# An antibody Fv against a lipocalin-like protein

We begin with an antibody Fv that has no well-defined seat on its target, a lipocalin-like domain-containing protein from Cytophagales. Every structure and binding effect here is computed, and none is measured.

Here is the target: MKTFSFFRASLLVMIAAATLTACKQNGDPQPESSDLAARVVGQYTYASLTTGGKTYPADETSLKGGVTVTRQSETSVTMQFNIRSTATNQAFLDGSATGITLSEAGNGEVDFVHEGETVAKGGKNKLVINGVDDNDEEFTITLKK

And here is the starting design: VH: QVQLQESGAEVMKPGASVKISCKATGYSLKKSEMEWVKQRPGHGLEWIGEINNKFGIIYYNEKFKGKATFTADTSSNTAYMQLSSLTSEDSAVYYCARMGGKNFYWGQGTTLTVSS VL: DIELTQSPATLSVTPGDSVSLSCRASQSVSNNLHWYQQKSHESPRLLIKYANTLESGIPSRFSGSGSGTDFTLSINSVETEDFGMYFCQQTNIVPLTFGGGTKLEIK

Backbone model:
Amino acid sequence: MKTFSFFRASLLVMIAAATLTACKQNGDPQPESSDLAARVVGQYTYASLTTGGKTYPADETSLKGGVTVTRQSETSVTMQFNIRSTATNQAFLDGSATGITLSEAGNGEVDFVHEGETVAKGGKNKLVINGVDDNDEEFTITLKK
Amino acid sequence: QVQLQESGAEVMKPGASVKISCKATGYSLKKSEMEWVKQRPGHGLEWIGEINNKFGIIYYNEKFKGKATFTADTSSNTAYMQLSSLTSEDSAVYYCARMGGKNFYWGQGTTLTVSS
Amino acid sequence: DIELTQSPATLSVTPGDSVSLSCRASQSVSNNLHWYQQKSHESPRLLIKYANTLESGIPSRFSGSGSGTDFTLSINSVETEDFGMYFCQQTNIVPLTFGGGTKLEIK
């Protein structure tokens, strides 16, 4: 599958930010094979950037921060971005993305899907996020737990 | 249409410094990177490094740390590479370029001759 | 650093011949491998980007193939304007690196 989906840097719009009430109740066991959120929740630290078709380790860039993935259900999460640029003194990816559903990707990996498009891939203590900056240039951020 | 226009050829003495410019037209150095490449006669191409103000990247190939210094003036859309403590090994053609991403661009090259 | 090894160093051919140039990477570069032509006193000219994508304005007799570590540039029916140097380049991870080149020359 060659579908690409992107978060827009610097203009990451808070997606549908009505204060979401979790609709899922405690007390119902779920099949363990359906609990994709358990594979991906946690705090991830920015580890590398791919831009212009080139990959840089984090310490060769001015970007600092990370992403927190929070459970909403077995198959949905919220992502909280807190990545800033010390070169521009501005947020690079900041805010939250809701409405993220999870889909099995194989090999222990999980696709993060927003509005029918895969925007990130998680698993094995790694999170890979695809984005587009405000110049429509593609970038990829790799993060680790 | 994108063009990278480099400054003209330079003849320098050993021990001096030189600053080579690369003016971009048709794309913005605020929004994109500039790469620098060295080519000596009869040698292959060596990537010196790049500057990208958008992400705060100033990356030098280890071979050129302490030799090359990159700056950019986003108001004039011009990138600069300074070479310090020149020796005969610095005699080469120097290109500014953008490689990778969607589109690739190359300057016309700046010939540097370092001679006593 | 990723080393790119090009072979052969020199190809001597007659116009009309078909040729293949090899580039081997010391570790995987995925599809982030590009091919350039360079003639004397000129800037490199991009021919193929991302292993197999023909650059706009480049004749269709040029093609690229491969992924990972083994890559090939093919020229079907060499023309007189094709003689010169050919370089591969990887952009998978910094520092960016170039192969040592293959000289295509008239026999």

Numbering runs sequentially along each chain. Antibody residues are called heavy-chain or light-chain.

## The third CDR loops and their neighbours

Our first variant is heavy-chain F55→K + G101→L, and it is predicted to favor binding over the start. A defined pose appears. In CDR-H2, heavy-chain K55 lies against target T51 and F92 and forms salt bridges with D133 and E137. Lysine suits such a spot, with a greasy stem and a charged tip. In CDR-H3, heavy-chain L101 covers target G52. We cannot divide the credit, and both substitutions go forward in the best design so far.

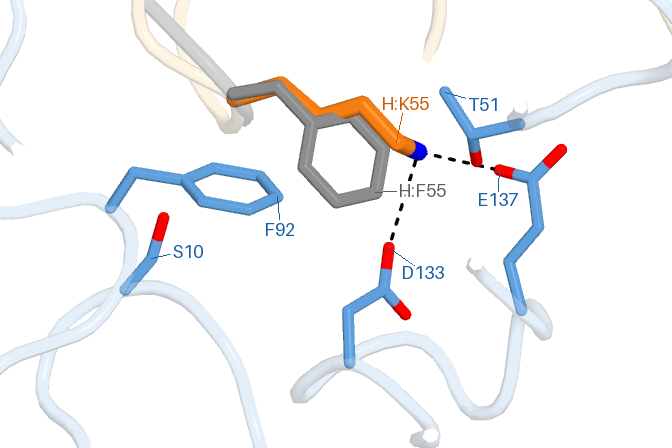
Heavy-chain F55→K near target T51, F92, D133 and E137, with the old binder laid onto the new pose, the old side chain gray, the new one orange and the target blue. In every panel, a dashed line is a polar contact in that particular model; the description keeps to bonds found in a majority of the models.

For light-chain T91→D + V94→L + L96→D, the computed result is a large loss against the best design so far. The pose becomes uncertain. In CDR-L3, V94 had a backbone hydrogen bond with target T55 and touched Y56, L96 rested against target K54, and T91 only grazed the site. Aspartates near a lysine sound attractive, but burying them may cost more than the pairing returns.

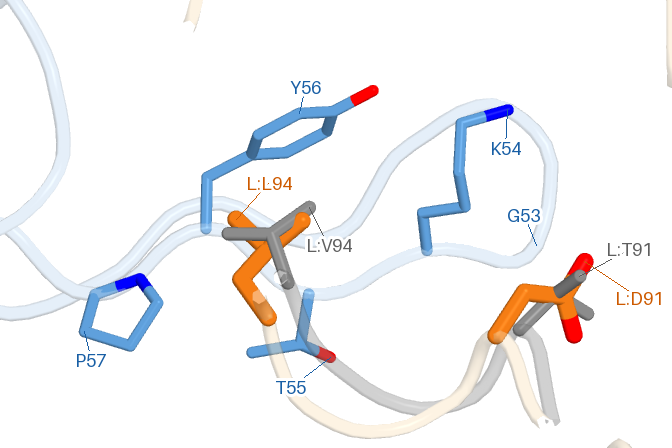
Light-chain V94→L and T91→D, laid onto the earlier pose, beside target G53 through P57.

Under heavy-chain K55→F + M99→Q + L101→H, predicted affinity moves downward. Heavy-chain F55 keeps contact with target T51 and F92 and adds L49 and S62, but cannot make the salt bridges. Heavy-chain Q99 retains the backbone bond to target K54, and H101 gains a hydrogen bond to target E137. Lost charge pairing is a plausible cause, though contacts also shift along CDR-H2.

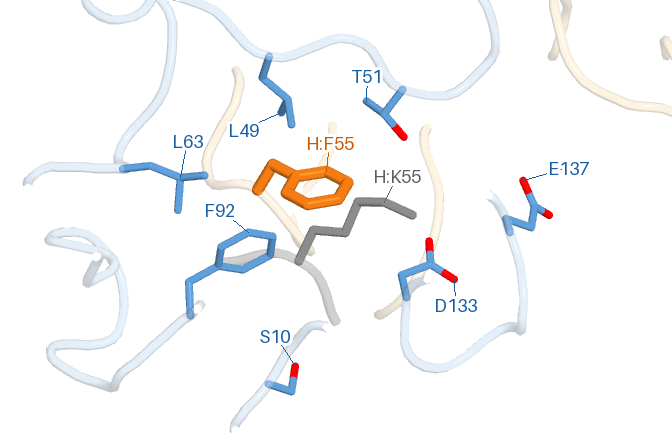
Heavy-chain K55→F among target L49, T51, F92, D133 and E137.

Taken on its own, light-chain L96→F appears to disfavor binding strongly in the model. Leucine sat against target K54; with phenylalanine, no reliable pose emerges. Both are hydrophobic, so I infer that size or shape matters here.

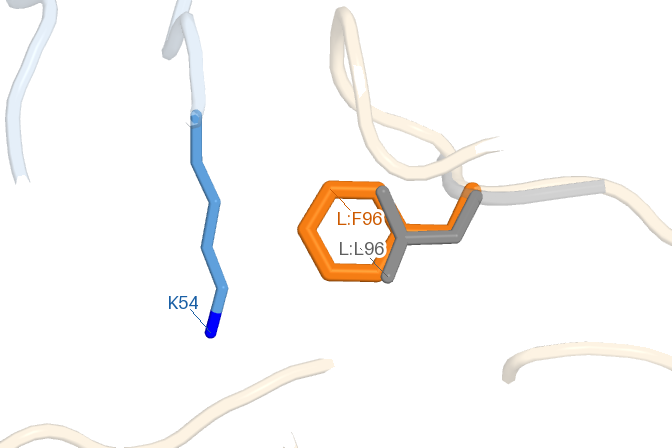
Light-chain L96→F beside target K54.

It seems that light-chain N92→K is inconsequential for predicted binding, so we keep asparagine. Either residue bonds with target T55 backbone to backbone, which may explain the tolerance. Elsewhere, light-chain N32 gains a hydrogen bond to target G53, while heavy-chain Y59 loses its bond to target E60.

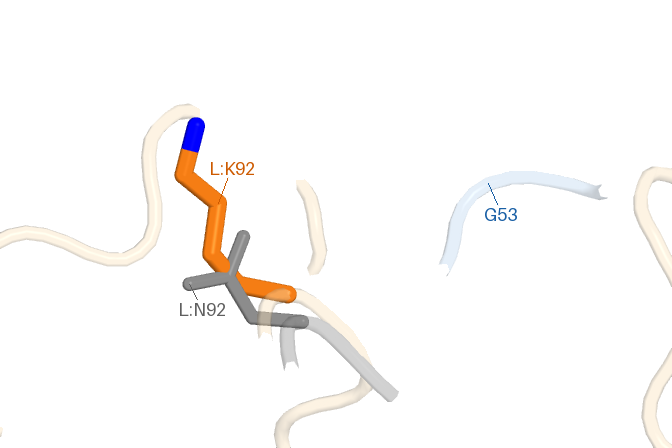
Light-chain N92→K near target G53.

## CDR-H2 and the surrounding positions

With heavy-chain I57→V + Y59→V + light-chain T91→S, the prediction is parity with the best design so far, which stays. Heavy-chain position 57 slides from target Y56 to L63. Heavy-chain V59 gives up target E60 and touches Y56 and T61 instead, while light-chain position 91 stays marginal. The smaller side chains seem to trade one set of contacts for another.

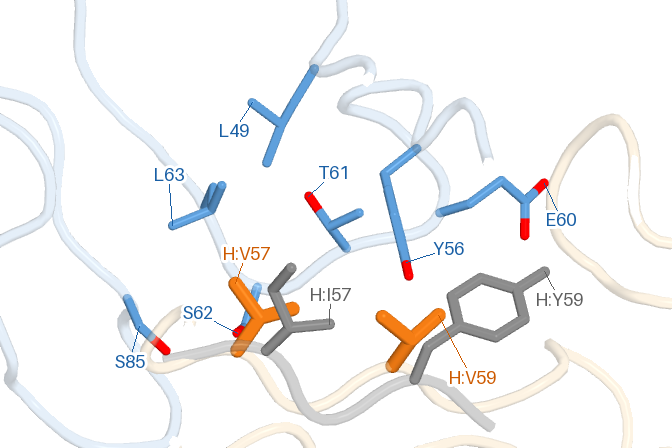
Heavy-chain I57→V and Y59→V near target Y56, E60, T61 and L63.

Under heavy-chain E33→Y + K55→F + light-chain I93→S, computed affinity falls sharply. The binder no longer settles anywhere. Heavy-chain E33 only brushed target K54, but this variant also removes the salt-bridging lysine and the isoleucine that lay against target T55 and P57. We have seen heavy-chain F55 hold a pose in another variant, so the other substitutions probably contribute.

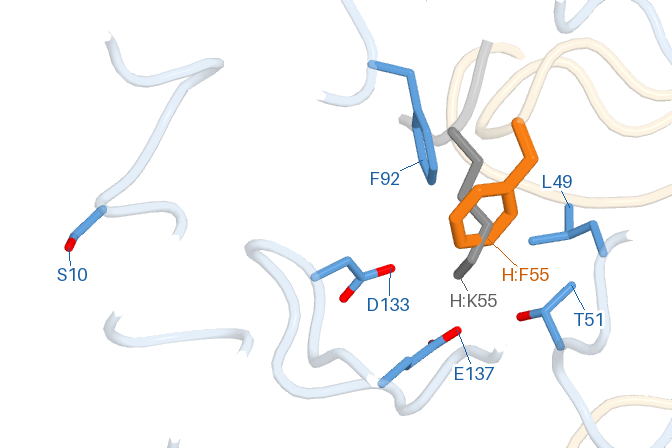
Heavy-chain K55→F with target L49, T51, F92, D133 and E137.

By itself, heavy-chain K54→H is predicted to favor binding, and it joins the best design so far. The lysine had a salt bridge with target D134. Histidine hydrogen-bonds to D133 and D134 and lies against D133 and N135. Even on this acidic patch, then, a ring that covers more of the surface may be worth more than a full charge.

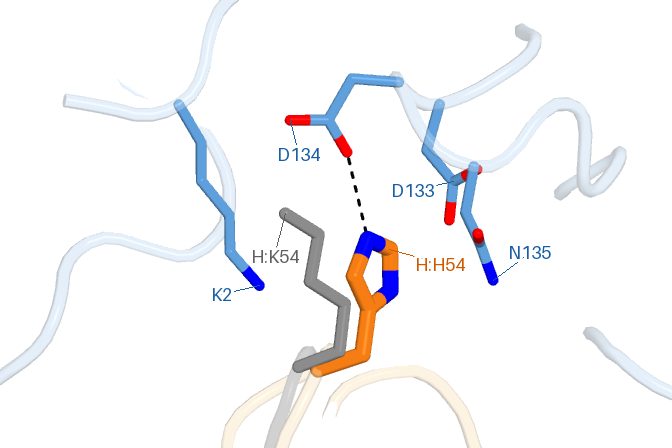
Heavy-chain K54→H beside target D133, D134 and N135.

It seems that heavy-chain E50→V + K55→M + light-chain N92→W is very unfavorable to modelled binding. No dependable pose remains. Heavy-chain E50 had a salt bridge with target K54 and a hydrogen bond to Y56, and valine can make neither. Methionine keeps a lysine-like stem without the charge, and tryptophan adds bulk near target T55. Removing charges from both anchors is a likely explanation, but nothing isolates it.

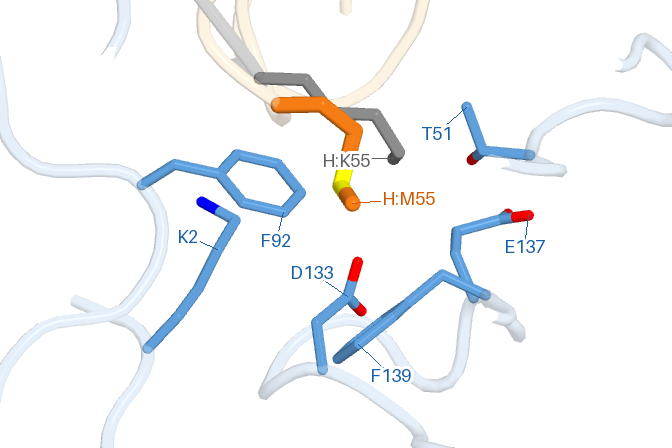
Heavy-chain K55→M near target T51, F92, D133 and E137.

For heavy-chain G56→Y, the computed result is parity, and glycine stays. The backbone bonds to target S62 and S85 persist, and the ring reaches target Q90. There is apparently room for a side chain, but little reward for this one.

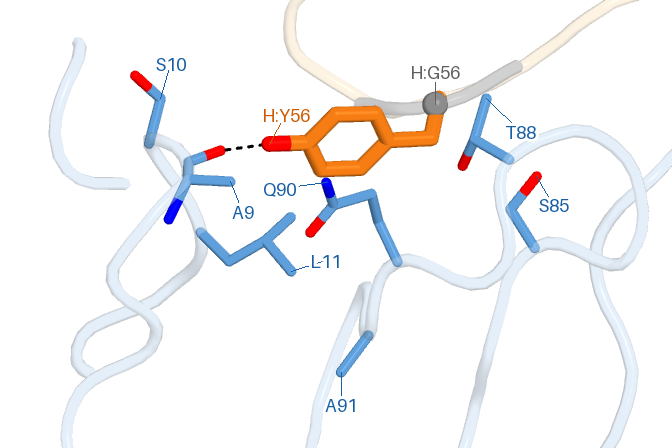
Heavy-chain G56→Y near target S85, T88 and Q90.

## Around the target loop from E60 to L63

Under heavy-chain E35→Q + Y59→R + L101→S, predicted affinity drops steeply. The placement becomes unreliable. Heavy-chain Y59 had touched and hydrogen-bonded target E60, L101 covered target G52, and E35 sat at the fringe of target K54. Arginine could in principle pair with E60, but any such benefit does not rescue a variant that also sheds a leucine and an acid.

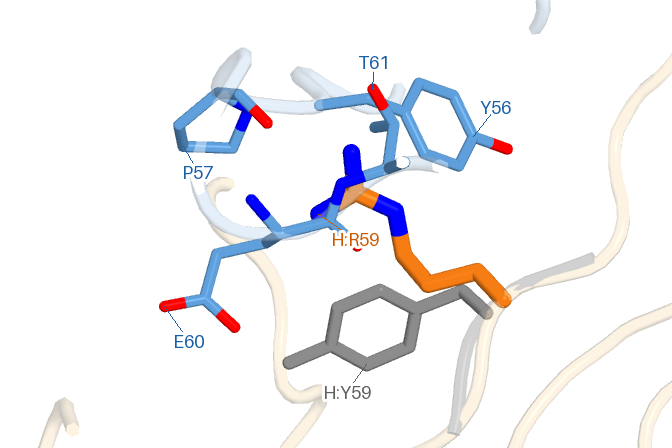
Heavy-chain Y59→R, laid onto the earlier pose, near target Y56, P57, E60 and T61.

Alone, heavy-chain I57→T appears binding-neutral in the prediction, and we do not keep it. Like valine, threonine touches target L63 instead of Y56. Heavy-chain Y59 takes up contact with target Y56 and loses its hydrogen bond to E60, while heavy-chain K55 loses the bridge to target D133. Neighbouring backbone bonds rearrange, and the exchanges seem to cancel.

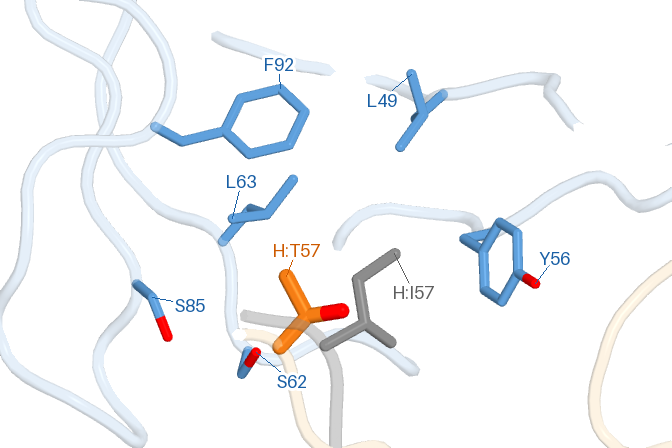
Heavy-chain I57→T near target Y56, S62 and L63.

It seems that heavy-chain E33→D + I58→T is strongly unfavorable to predicted binding. Heavy-chain D33 actually gains a salt bridge with target K54. Heavy-chain T58 loosens the contact isoleucine had with target A87, only skimming it, T61 and S62, and heavy-chain K55 lets go of target D133. These modest shifts do not explain so large a loss.

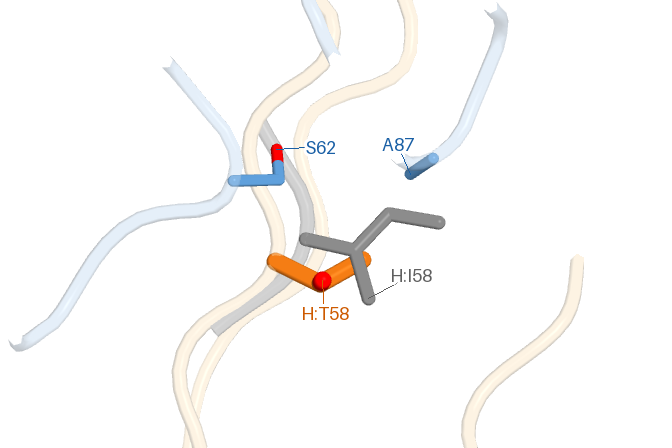
Heavy-chain I58→T beside target S62 and A87.

For heavy-chain H54→F + I57→L + I58→T, the computed result is a gain, and all three enter the best design so far. Heavy-chain F54 gives up histidine's hydrogen bonds but spreads across target D133, D134 and N135. Heavy-chain L57 spans target Y56 and L63, where isoleucine, valine and threonine each reached only one. Heavy-chain T58 now bonds to target S62 through both backbone and side chain. The same threonine was in the previous variant, so its company evidently matters, and no single substitution gets the credit.

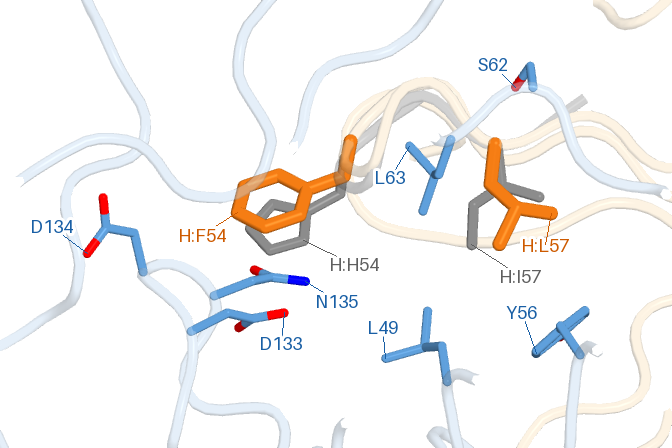
Heavy-chain H54→F and I57→L with target Y56, L63, D133, D134 and N135.

Under heavy-chain E35→D + F54→I + Y59→K, modelled affinity moves far downward. The pose is no longer trustworthy. Isoleucine replaces the flat ring over target D133 to N135, lysine replaces the ring against target E60, and the acid near target K54 shortens. Losing those broad surfaces may be the trouble, but we cannot separate the effects.

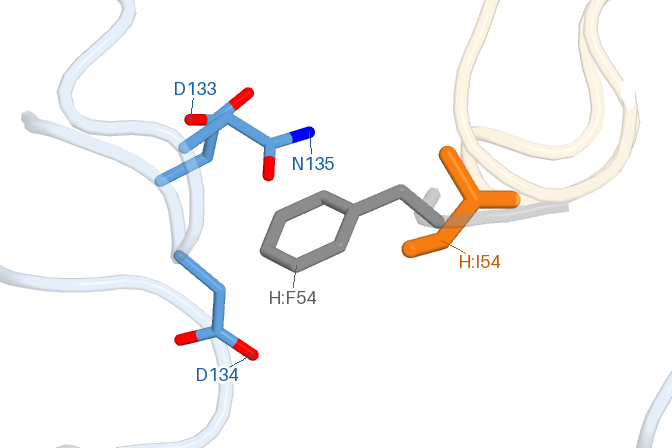
Heavy-chain F54→I beside target D133, D134 and N135.

Taken together, heavy-chain Y59→K + M99→Y appear to disfavor binding heavily in the prediction. Again the binder finds no firm seat. Heavy-chain M99 had a backbone bond to target K54, and tyrosine may crowd that spot. Every variant with a positive charge at heavy-chain 59 has fared badly despite nearby target E60, though always alongside other substitutions.

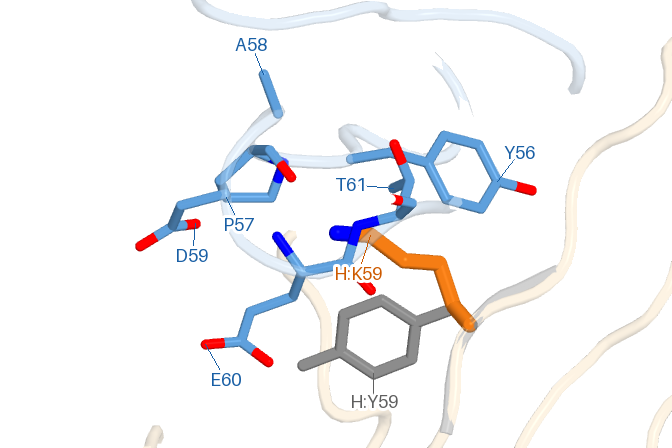
Heavy-chain Y59→K, laid onto the earlier pose, near target Y56 through T61.

It seems that heavy-chain Y59→F + light-chain L96→A is very unfavorable to computed binding. Phenylalanine keeps tyrosine's contact with target E60. Alanine, however, loses steady contact with target K54, and heavy-chain M99 loses its backbone bond to that same lysine. I suspect the alanine, since a gap here could unsettle K54, although it is not tested alone.

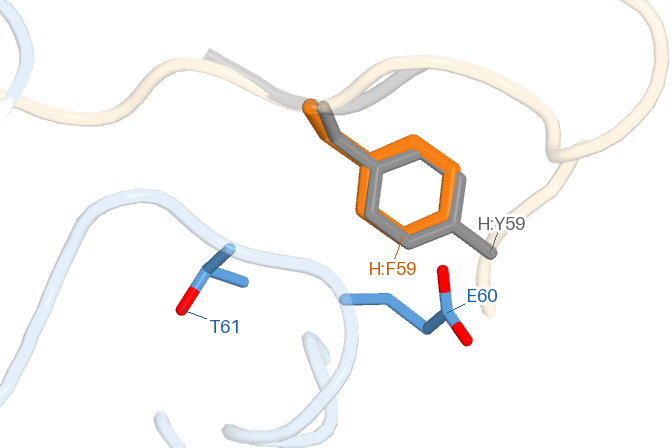
Heavy-chain Y59→F beside target E60 and T61.

## The whole interface

The best design overall carries heavy-chain K54→F + F55→K + I57→L + I58→T + G101→L, with the light chain unchanged. Its predicted binding is far better than the start's, and its modelled interface is moderately confident.

Here is its sequence: VH: QVQLQESGAEVMKPGASVKISCKATGYSLKKSEMEWVKQRPGHGLEWIGEINNFKGLTYYNEKFKGKATFTADTSSNTAYMQLSSLTSEDSAVYYCARMGLKNFYWGQGTTLTVSS VL: DIELTQSPATLSVTPGDSVSLSCRASQSVSNNLHWYQQKSHESPRLLIKYANTLESGIPSRFSGSGSGTDFTLSINSVETEDFGMYFCQQTNIVPLTFGGGTKLEIK

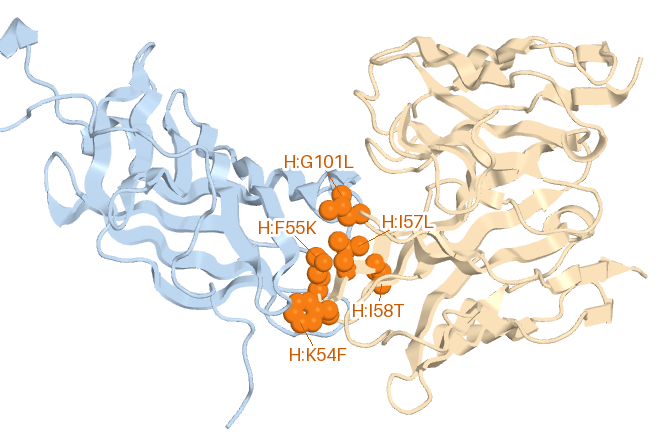
The final complex, with the target pale blue, the binder pale orange and side chains that differ from the start as orange spheres.

So what does this target want? Around target K54, the predictions favor an acid at heavy-chain 50 and a leucine at light-chain 96, with the backbone of heavy-chain M99 completing the site. Beside them, light-chain N92 and V94 make backbone bonds with target T55, light-chain I93 covers T55 and P57, and heavy-chain L101 covers target G52.

In CDR-H2, they favor a ring at heavy-chain 54 over target D133 to N135, and a lysine at heavy-chain 55 that lies along target T51 and F92 and pairs with E137. Heavy-chain L57 bridges target Y56 and L63, while the backbone of heavy-chain G56 and the hydroxyl and backbone of T58 hold target S62. Much of this support comes from combined substitutions, so treat these residues as a set.

The predictions caution against making light-chain 96 bulkier, and less directly against making it smaller or acidic. Variants that remove the charge at heavy-chain 50 or 55, alter heavy-chain E33 or E35, or put a positive charge at heavy-chain 59 also fare poorly, always with other changes present. Above all, the predictions favor a close fit, and a possible salt bridge is not enough reason to give one up.